Antibody Fv designs against KhpA

The target is the bacterial RNA-binding protein KhpA: MKEFLKNIVSAITDNSDTVEIEEINENDFWVYIIKVPETEVGKIIGRGGKVINSIRCLARIKGARDGKKVIVKINDQIGNGFSLPTVTADSSEESSSK

The starting Fv, numbered sequentially along each chain: VH: QVQLQQSGAELVRPGTSVKVSCKASGYTSSNPITEWIKQRPGQGLEWIGVIIPVLDRINYNEKFRVKATLTADKSSSTAYMQLSSLTSDDSAVYFCARAPLDYWGQGTLVTVSA VL: DIVMTQAAPSVPVTPGESVSISCRSSKSVPPIDGYTELFWFLQRPGQSPQVLIYRVSNRASGVPDRFSGSGSGTAFTLRISRVEAEDVGVYYCMQSSQSPATFGSGTRLEIK

Backbone model:
């Protein structure tokens, strides 16, 4: 999944070296955060959100084949919605995907 | 840096078709997202549509869906726009640009003879 | 379609003065993934358009800091402080939060 998303995003952007895909497992969900410079964001979104929504659709289809629920975000706040589950926070683990 | 080189000016007759090319050159991306924009002389800008080769998607402004056909050759990093059933209203400069419109080609003047 | 309106077709300015160019949308320009896709372009005579501002307020690379953008919802403004002779041209706003992307009618900046 991570490599799949990186290949698509790198094909779209002008500077593929700045593309990073962060993977986070949050219980039943696999969250993928597309990290790009602010100057590249418009390419990933596309007109009316059509690029990012196409990427999300493909990622969900690929994830479903592996029995995974997939969420895709752009430059989103890593850990904003998941980092505080009592179980995960208790482990004293660092974020594994960043 | 990415450069967009468009084909030369076209003088064409009403009722015919014309095909404008837009070759991307530069570095790492082999499948640039290409947008097309129309500018009639002394008038504003109209967005025609976008082709996204890596996703095999084309999004048209519905106003241009019958008039324009967007294609791309992934192997040569070249995008094309064909305009059909030409009329005098199609006389304009046509730009290709890289999404999100941060790099523009030089424009192609299409003149439909009256 | 979202209609972008630039009420002033031209704005005369004396070099060194500041000017604001307005752009209004027929509908609120909604964020996509937290991003408001509102742009400003300058087209100098005989040239292709160039991006000045992306996402309401971000200057494109190489654009002087005397250019600034602001706004939200249906009302957006490009401000040019200390206008120079090379700023002459037509300024366009554009939204792309909804397809089709749509441009404003343009505002020509003219030196008095």
């Amino acid at each position: 999944m991570k490599e799949f998303l990186k290949n698509i995003v790198s094909a779209i952007t002008d500077n593929s070296d700045t593309v990073e895909i962060e993977e986070i497992n949050e219980n039943d969900f696999w969250v993928y955060i597309i990290k790009v410079p602010e100057t590249e964001v418009g390419k990933i979104i596309g007109r009316g959100g059509k690029v990012i929504n196409s990427i999300r659709c493909l990622a969900r289809i690929k994830g479903a084949r592996d029995g995974k629920k997939v969420i895709v975000k752009i430059n989103d706040q890593i850990g904003n919605g998941f980092s505080l589950p009592t179980v995960t926070a208790d482990s004293s683990e660092e974020s594994s995907s960043k | 840096q990415v450069q967009l080189q468009q084909s030369g000016a076209e003088l064409v007759r009403p009722g015919t078709s014309v095909k404008v090319s837009c070759k991307a050159s530069g570095y790492t991306s082999s499948n640039p997202i290409t947008e097309w924009i129309k500018q009639r002389p002394g008038q504003g800008l109209e967005w025609i549509g976008v082709i996204i080769p890596v996703l095999d998607r084309i999004n048209y402004n519905e106003k241009f869906r019958v008039k324009a056909t967007l294609t791309a050759d992934k192997s040569s990093s070249t995008a094309y726009m064909q305009l059909s059933s030409l009329t005098s209203d199609d006389s304009a400069v046509y730009f290709c640009a890289r999404a999100p419109l941060d790099y523009w080609g030089q424009g192609t003047l299409v003149t439909v003879s009256a | 379609d979202i209609v972008m309106t630039q009420a002033a077709p031209s704005v005369p300015v004396t070099p060194g003065e500041s000017v604001s160019i307005s752009c209004r949308s027929s509908k609120s320009v909604p964020p996509i993934d937290g991003y408001t896709e509102l742009f400003w372009f300058l087209q100098r005579p005989g040239q292709s358009p160039q991006v000045l501002i992306y996402r309401v307020s971000n200057r494109a690379s190489g654009v002087p800091d005397r250019f600034s953008g602001s706004g939200s919802g249906t009302a957006f403004t490009l401000r040019i402080s200390r206008v120079e002779a090379e700023d002459v041209g037509v300024y366009y706003c554009m939204q792309s939060s909804q397809s089709p992307a749509t441009f404003g009618s343009g505002t020509r900046l003219e030196i008095k």

Every structure and binding outcome here is computed, and none comes from measurement.

The first design, heavy L101N + light D33N + light S96N, is inferior to the start by the score. All three mutations place asparagine in CDR loops. Neither Fv docks reliably in the model, so contacts cannot explain the difference.

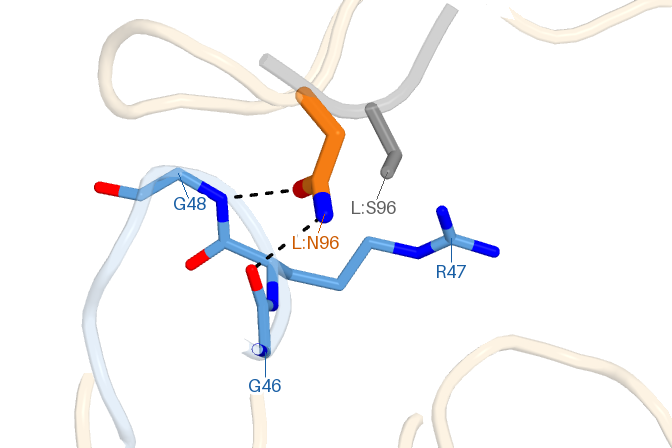
Light S96N by target Gly46, Arg47 and Gly48, with the old side chain gray, the new one orange and target residues blue. Only one of the repeated predictions is pictured each time, with dashes for its possible hydrogen bonds; the description keeps to bonds found in a majority of the models.

With heavy S29K + E35D, both in CDR-H1, predicted affinity increases and a credible pose emerges. Lys29 hydrogen-bonds to the backbone of target Ser10 and Thr13 and rests against Ala11, while Asp35 forms a salt bridge with target Arg47. Either could help anchor the Fv. This becomes the running best.

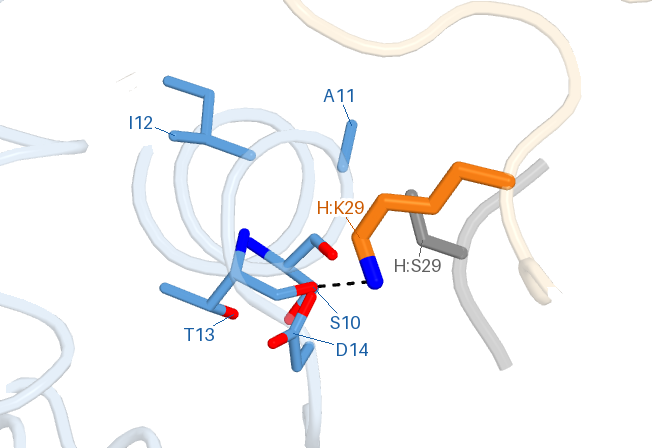
Heavy S29K with target Ser10, Ala11 and Thr13.

Heavy L55N, in CDR-H2, is predicted to bind much more weakly. Leu55 lies against Val51 on a target helix, and with asparagine the pose becomes uncertain. A small polar amide is probably a poor partner for this hydrophobic surface.

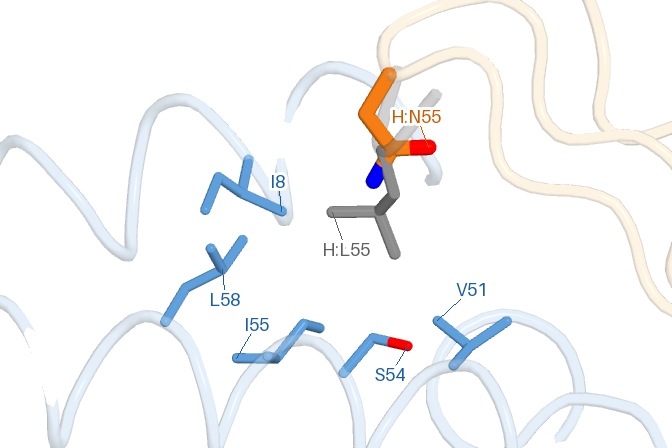
Heavy L55N, overlaid on the earlier pose, with target Ile8, Val51 and Ile55.

For heavy V54S + N59L, predicted affinity is far lower, and the Fv has no dependable placement. In the running best, these CDR-H2 residues meet target Ala11 and Ile12 (Val54) and Lys50 (Asn59). Serine gives up nonpolar surface and leucine gives up a polar group, but their effects are not separated.

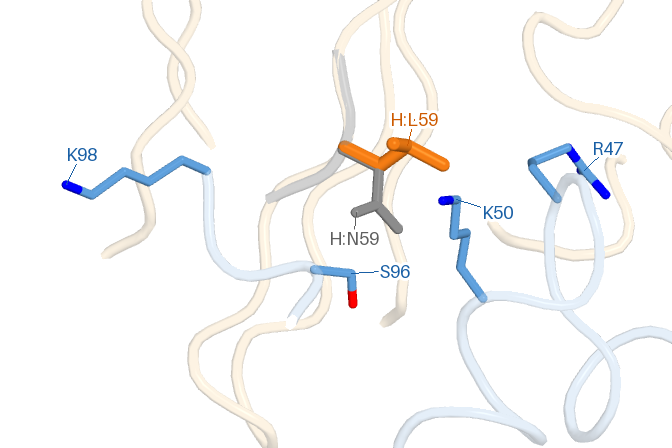
Heavy N59L, overlaid on the earlier pose, near target Arg47 and Lys50.

Heavy V50F is superior by the score and is kept. Valine at this CDR-H2 position makes no consistent contact, whereas phenylalanine reaches target Gly46, Arg47, Lys50 and Val51, where a loop meets a helix. The ring likely fills empty space. Nearby, heavy Ile33 picks up target Val51, and heavy Leu55 shifts from Val51 to Ile8.

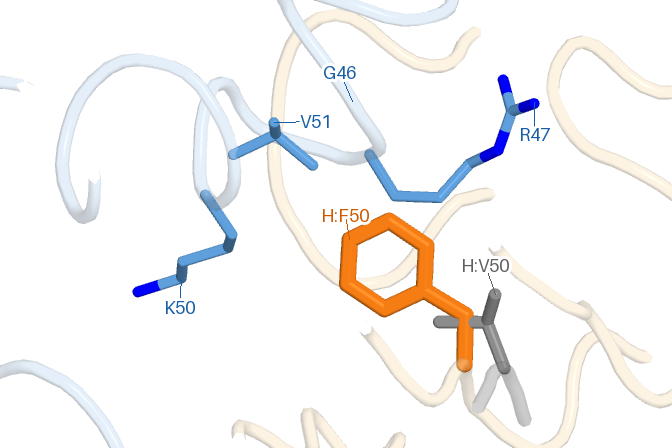
Heavy V50F with target Gly46, Arg47, Lys50 and Val51.

Predicted affinity decreases sharply with heavy I33T + light I32R + light D33N, and the pose is no longer reliable. Before mutation, heavy Ile33 contacts target Ile12 and Val51. In CDR-L1, Ile32 touches target Ile45 and Gly49, and Asp33 pairs with Arg56 and leans on Ile74. Making two hydrophobic residues polar while removing a salt bridge may cost too much together.

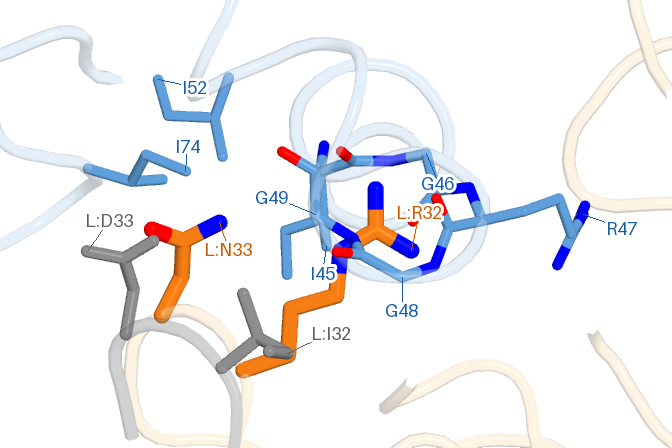
Light I32R + D33N, overlaid on the earlier pose, with target Ile45, Gly49 and Ile74.

Heavy L55W + R57M is predicted to bind more tightly and becomes the running best. Where leucine meets only target Ile8, Trp55 spans Ile8, Ile12, Val51 and Ile55 and hydrogen-bonds to the Ile8 backbone. An indole suits this site, offering a broad nonpolar face and a hydrogen-bond donor. Arg57 only grazes the target, while Met57 settles against its Lys50 and Ser54. Heavy Ile33 and Ile52 give up target Val51, and light Asp33 gains a hydrogen bond to the target's Ile74 backbone. The gain belongs to the pair.

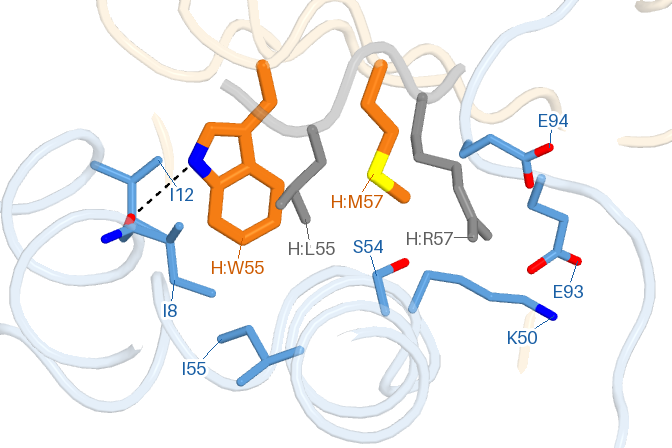
Heavy L55W + R57M with target Ile8, Ile12, Lys50, Ser54 and Ile55.

Predicted affinity is lower for heavy S30K + heavy P32Q + light A101D. In CDR-H1, Lys30 only skims the target, as serine does, and position 32 stays out of contact. Asp101 in CDR-L3 gains a salt bridge with target Arg47, but light Ser96 loses its contact with that arginine and light Asp33 loses its backbone hydrogen bond. These losses, or removal of a loop-shaping proline, may outweigh the new bridge.

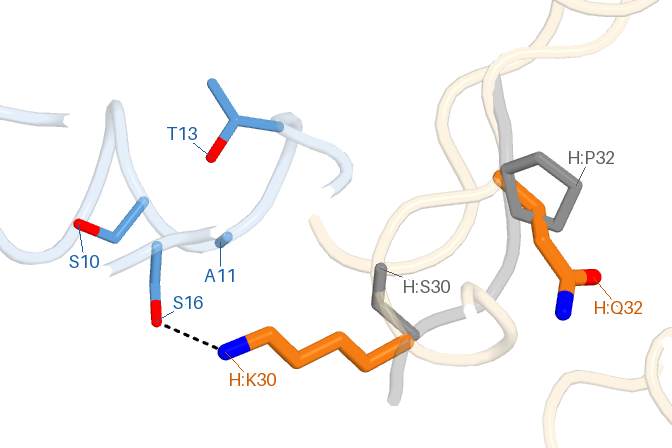
Heavy S30K + P32Q near target Ser10, Ala11 and Ser16.

Heavy S30K + I33L is inferior by the score. Lys30 has no lasting contact, and Leu33 keeps isoleucine's contact with target Ile12 while adding Lys43. The contacts do not explain the decline.

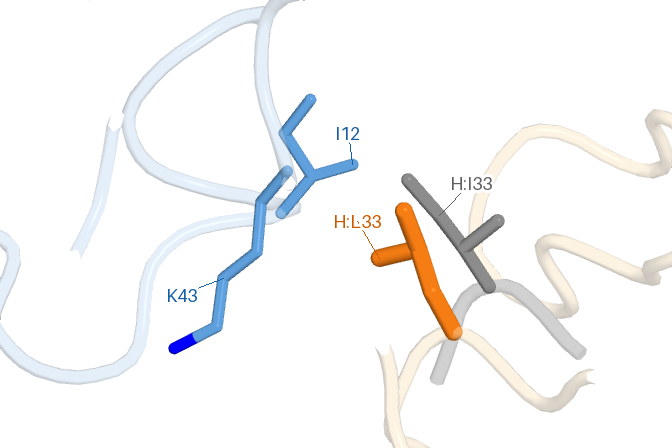
Heavy I33L with target Ile12 and Lys43.

Heavy S30K alone leaves predicted affinity about unchanged, so the running best stays. Serine just brushes target Ala11, and lysine holds no contact. This suggests that the two preceding declines come from the accompanying mutations, including the seemingly mild I33L.

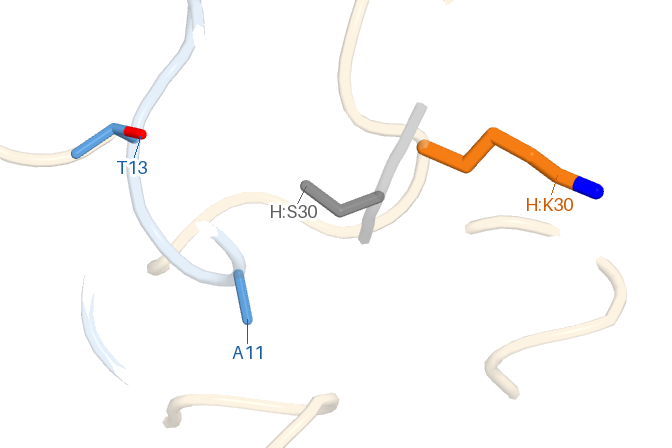
Heavy S30K near target Ala11 and Thr13.

Light Y35W + F39M + M94A is predicted to bind far more weakly. Tyr35 in CDR-L1 sits against target Val41, Ile45 and Ile74 and hydrogen-bonds to Asn75. Tryptophan keeps Val41 and Ile45 and reaches Asp76, but loses Ile74 and the hydrogen bond, and light Asp33 also lets go of Ile74. Positions 39 and 94 lose their faint contact with target Arg47. Tyrosine may fit better here, though the two smaller side chains could also weaken support for the loops.

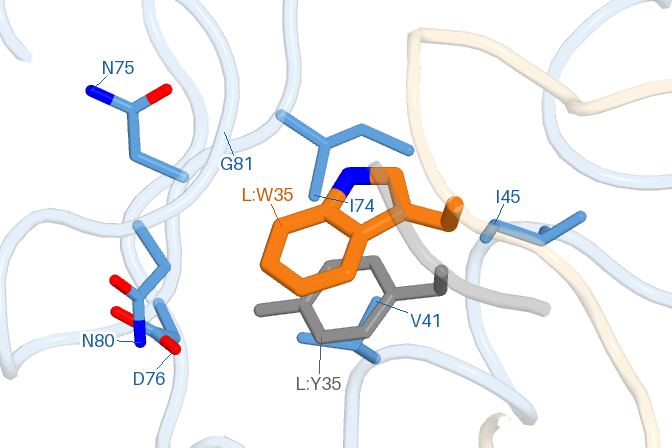
Light Y35W with target Val41, Ile45, Ile74, Asn75 and Asp76.

With heavy M57N + heavy L101E + light E37H, predicted affinity decreases greatly and no trustworthy pose remains. All three original residues touch the target: Met57 at Lys50 and Ser54, Leu101 of CDR-H3 at Arg47, and Glu37 of CDR-L1 at Ile45. Glutamate near an arginine looks attractive, but nonpolar contact with the long stems of lysine and arginine may matter more here.

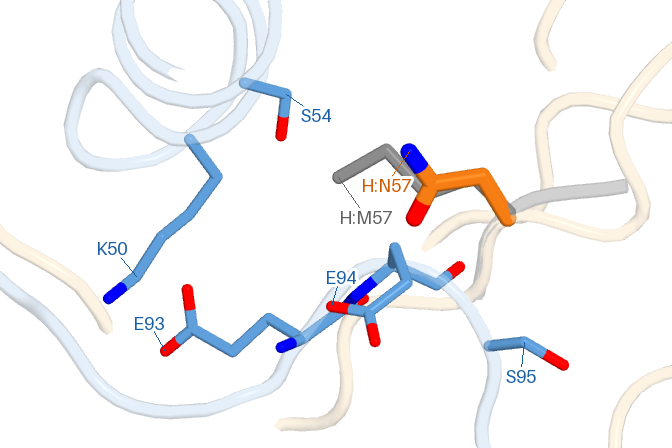
Heavy M57N, overlaid on the earlier pose, with target Lys50 and Ser54.

Heavy R98I + light R55Q + light N58R is about level with the running best by the score and is not kept. Ile98 in CDR-H3 drops a salt bridge with target Asp14 but relieves a like-charge approach to Lys43. In CDR-L2, Gln55 gives up the salt bridge and hydrogen bond to target Glu38, which Arg58 now touches. Heavy Tyr27 gains a hydrogen bond to Asp14. The gains and losses plausibly cancel.

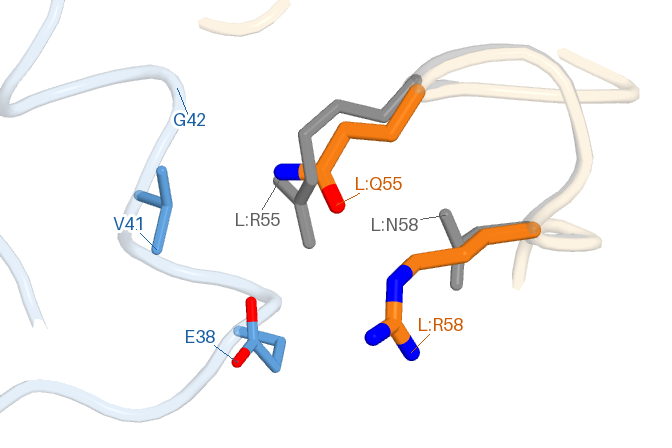
Light R55Q + N58R with target Glu38 and Val41.

Predicted affinity is essentially the same for heavy S30K + A99L, which is also set aside. Lys30 again makes no steady contact. Leu99 in CDR-H3 presses on target Lys43 and Arg47, which alanine scarcely reaches, but light Asp33 loses its hydrogen bond to the target's Ile74 backbone, perhaps offsetting the added contact.

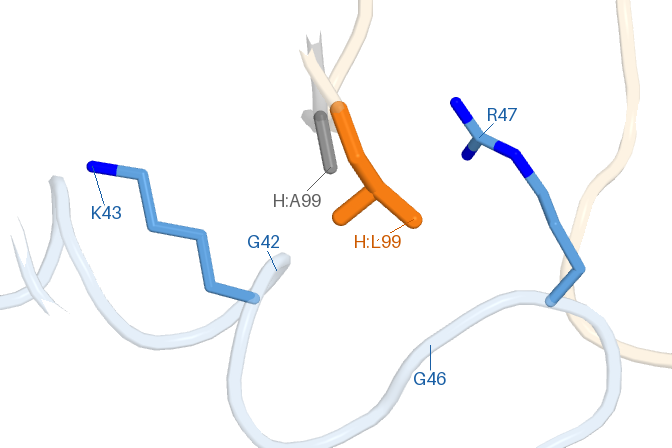
Heavy A99L with target Lys43 and Arg47.

Heavy S30K + heavy P100E + light D33E is predicted to bind more tightly and is carried forward. Pro100 in CDR-H3 lies against target Gly42 and Lys43. Glu100 forms a salt bridge with Lys43, although it also approaches the acidic Asp14 and Glu40. Heavy Arg98 no longer crowds Lys43, and the heavy Ala99 backbone hydrogen-bonds to target Arg47. Light Glu33 keeps aspartate's contacts with target Arg56 and Ile74, and Lys30 stays unengaged. The CDR-H3 changes are the likeliest explanation, but P100E is not tested alone.

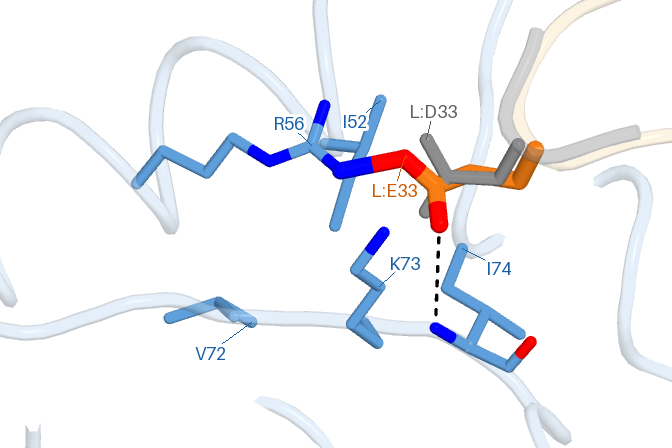
Light D33E with target Arg56 and Ile74.

Light E33M + Y54H leaves predicted affinity roughly where it is and is not adopted. Met33 trades the salt bridge to target Arg56 and the backbone hydrogen bond for packing against Ile52, Arg56, Lys73 and Ile74. Framework position 54 is marginal with either residue. Heavy Glu100 loses both its bridge to target Lys43 and its acidic neighbours, and hydrogen-bonds to the Gly42 backbone instead. Nonpolar contact apparently can stand in for charge at light position 33.

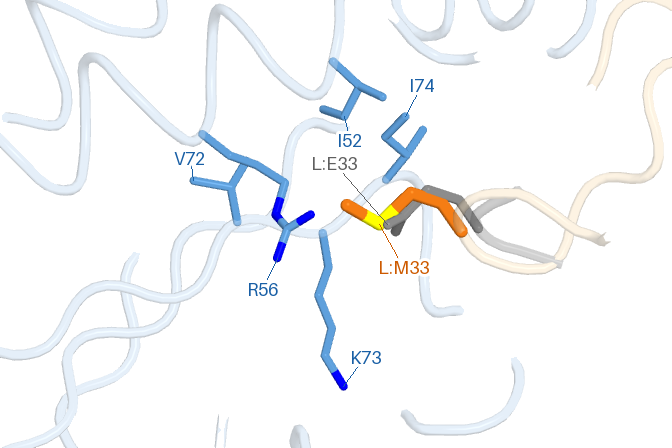
Light E33M with target Ile52, Arg56, Lys73 and Ile74.

The overall best carries heavy S29K + S30K + E35D + V50F + L55W + R57M + P100E and light D33E. Its predicted affinity is far higher than the start's, and its interface is modelled with moderate confidence.

Final sequence: VH: QVQLQQSGAELVRPGTSVKVSCKASGYTKKNPITDWIKQRPGQGLEWIGFIIPVWDMINYNEKFRVKATLTADKSSSTAYMQLSSLTSDDSAVYFCARAELDYWGQGTLVTVSA VL: DIVMTQAAPSVPVTPGESVSISCRSSKSVPPIEGYTELFWFLQRPGQSPQVLIYRVSNRASGVPDRFSGSGSGTAFTLRISRVEAEDVGVYYCMQSSQSPATFGSGTRLEIK

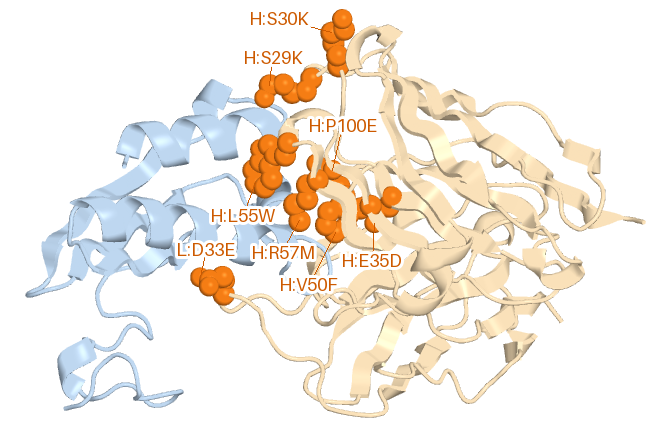
The final complex, with the target pale blue, the binder pale orange and side chains that differ from the start as orange spheres.

The predictions favor a hydrophobic CDR-H2 against the target's helices: phenylalanine at heavy 50 beside target Arg47, Lys50 and Val51, tryptophan at heavy 55 over Ile8, Ile12, Val51 and Ile55, and methionine at heavy 57, supported by heavy Ile33 and Val54. Around this they favor matched polar groups, with heavy Lys29 reaching the target backbone at Ser10 and Thr13, heavy Asp35 pairing with target Arg47, and heavy Glu100 with target Lys43. On the light chain, Ile32 and Tyr35 cover target Ile45, and position 33 appears to accept an acid or methionine beside target Arg56 and Ile74. Apart from Phe50, these gains come from combined mutations, so individual credit is uncertain.

The predictions argue against asparagine at heavy 55 and, less directly, against leucine at heavy 33, tryptophan at light 35 and polar replacements at heavy 33, 54, 57 and 101 or light 32. Lysine at heavy 30 makes little difference, and an extra contact or salt bridge seems to bring no predicted benefit when it displaces others.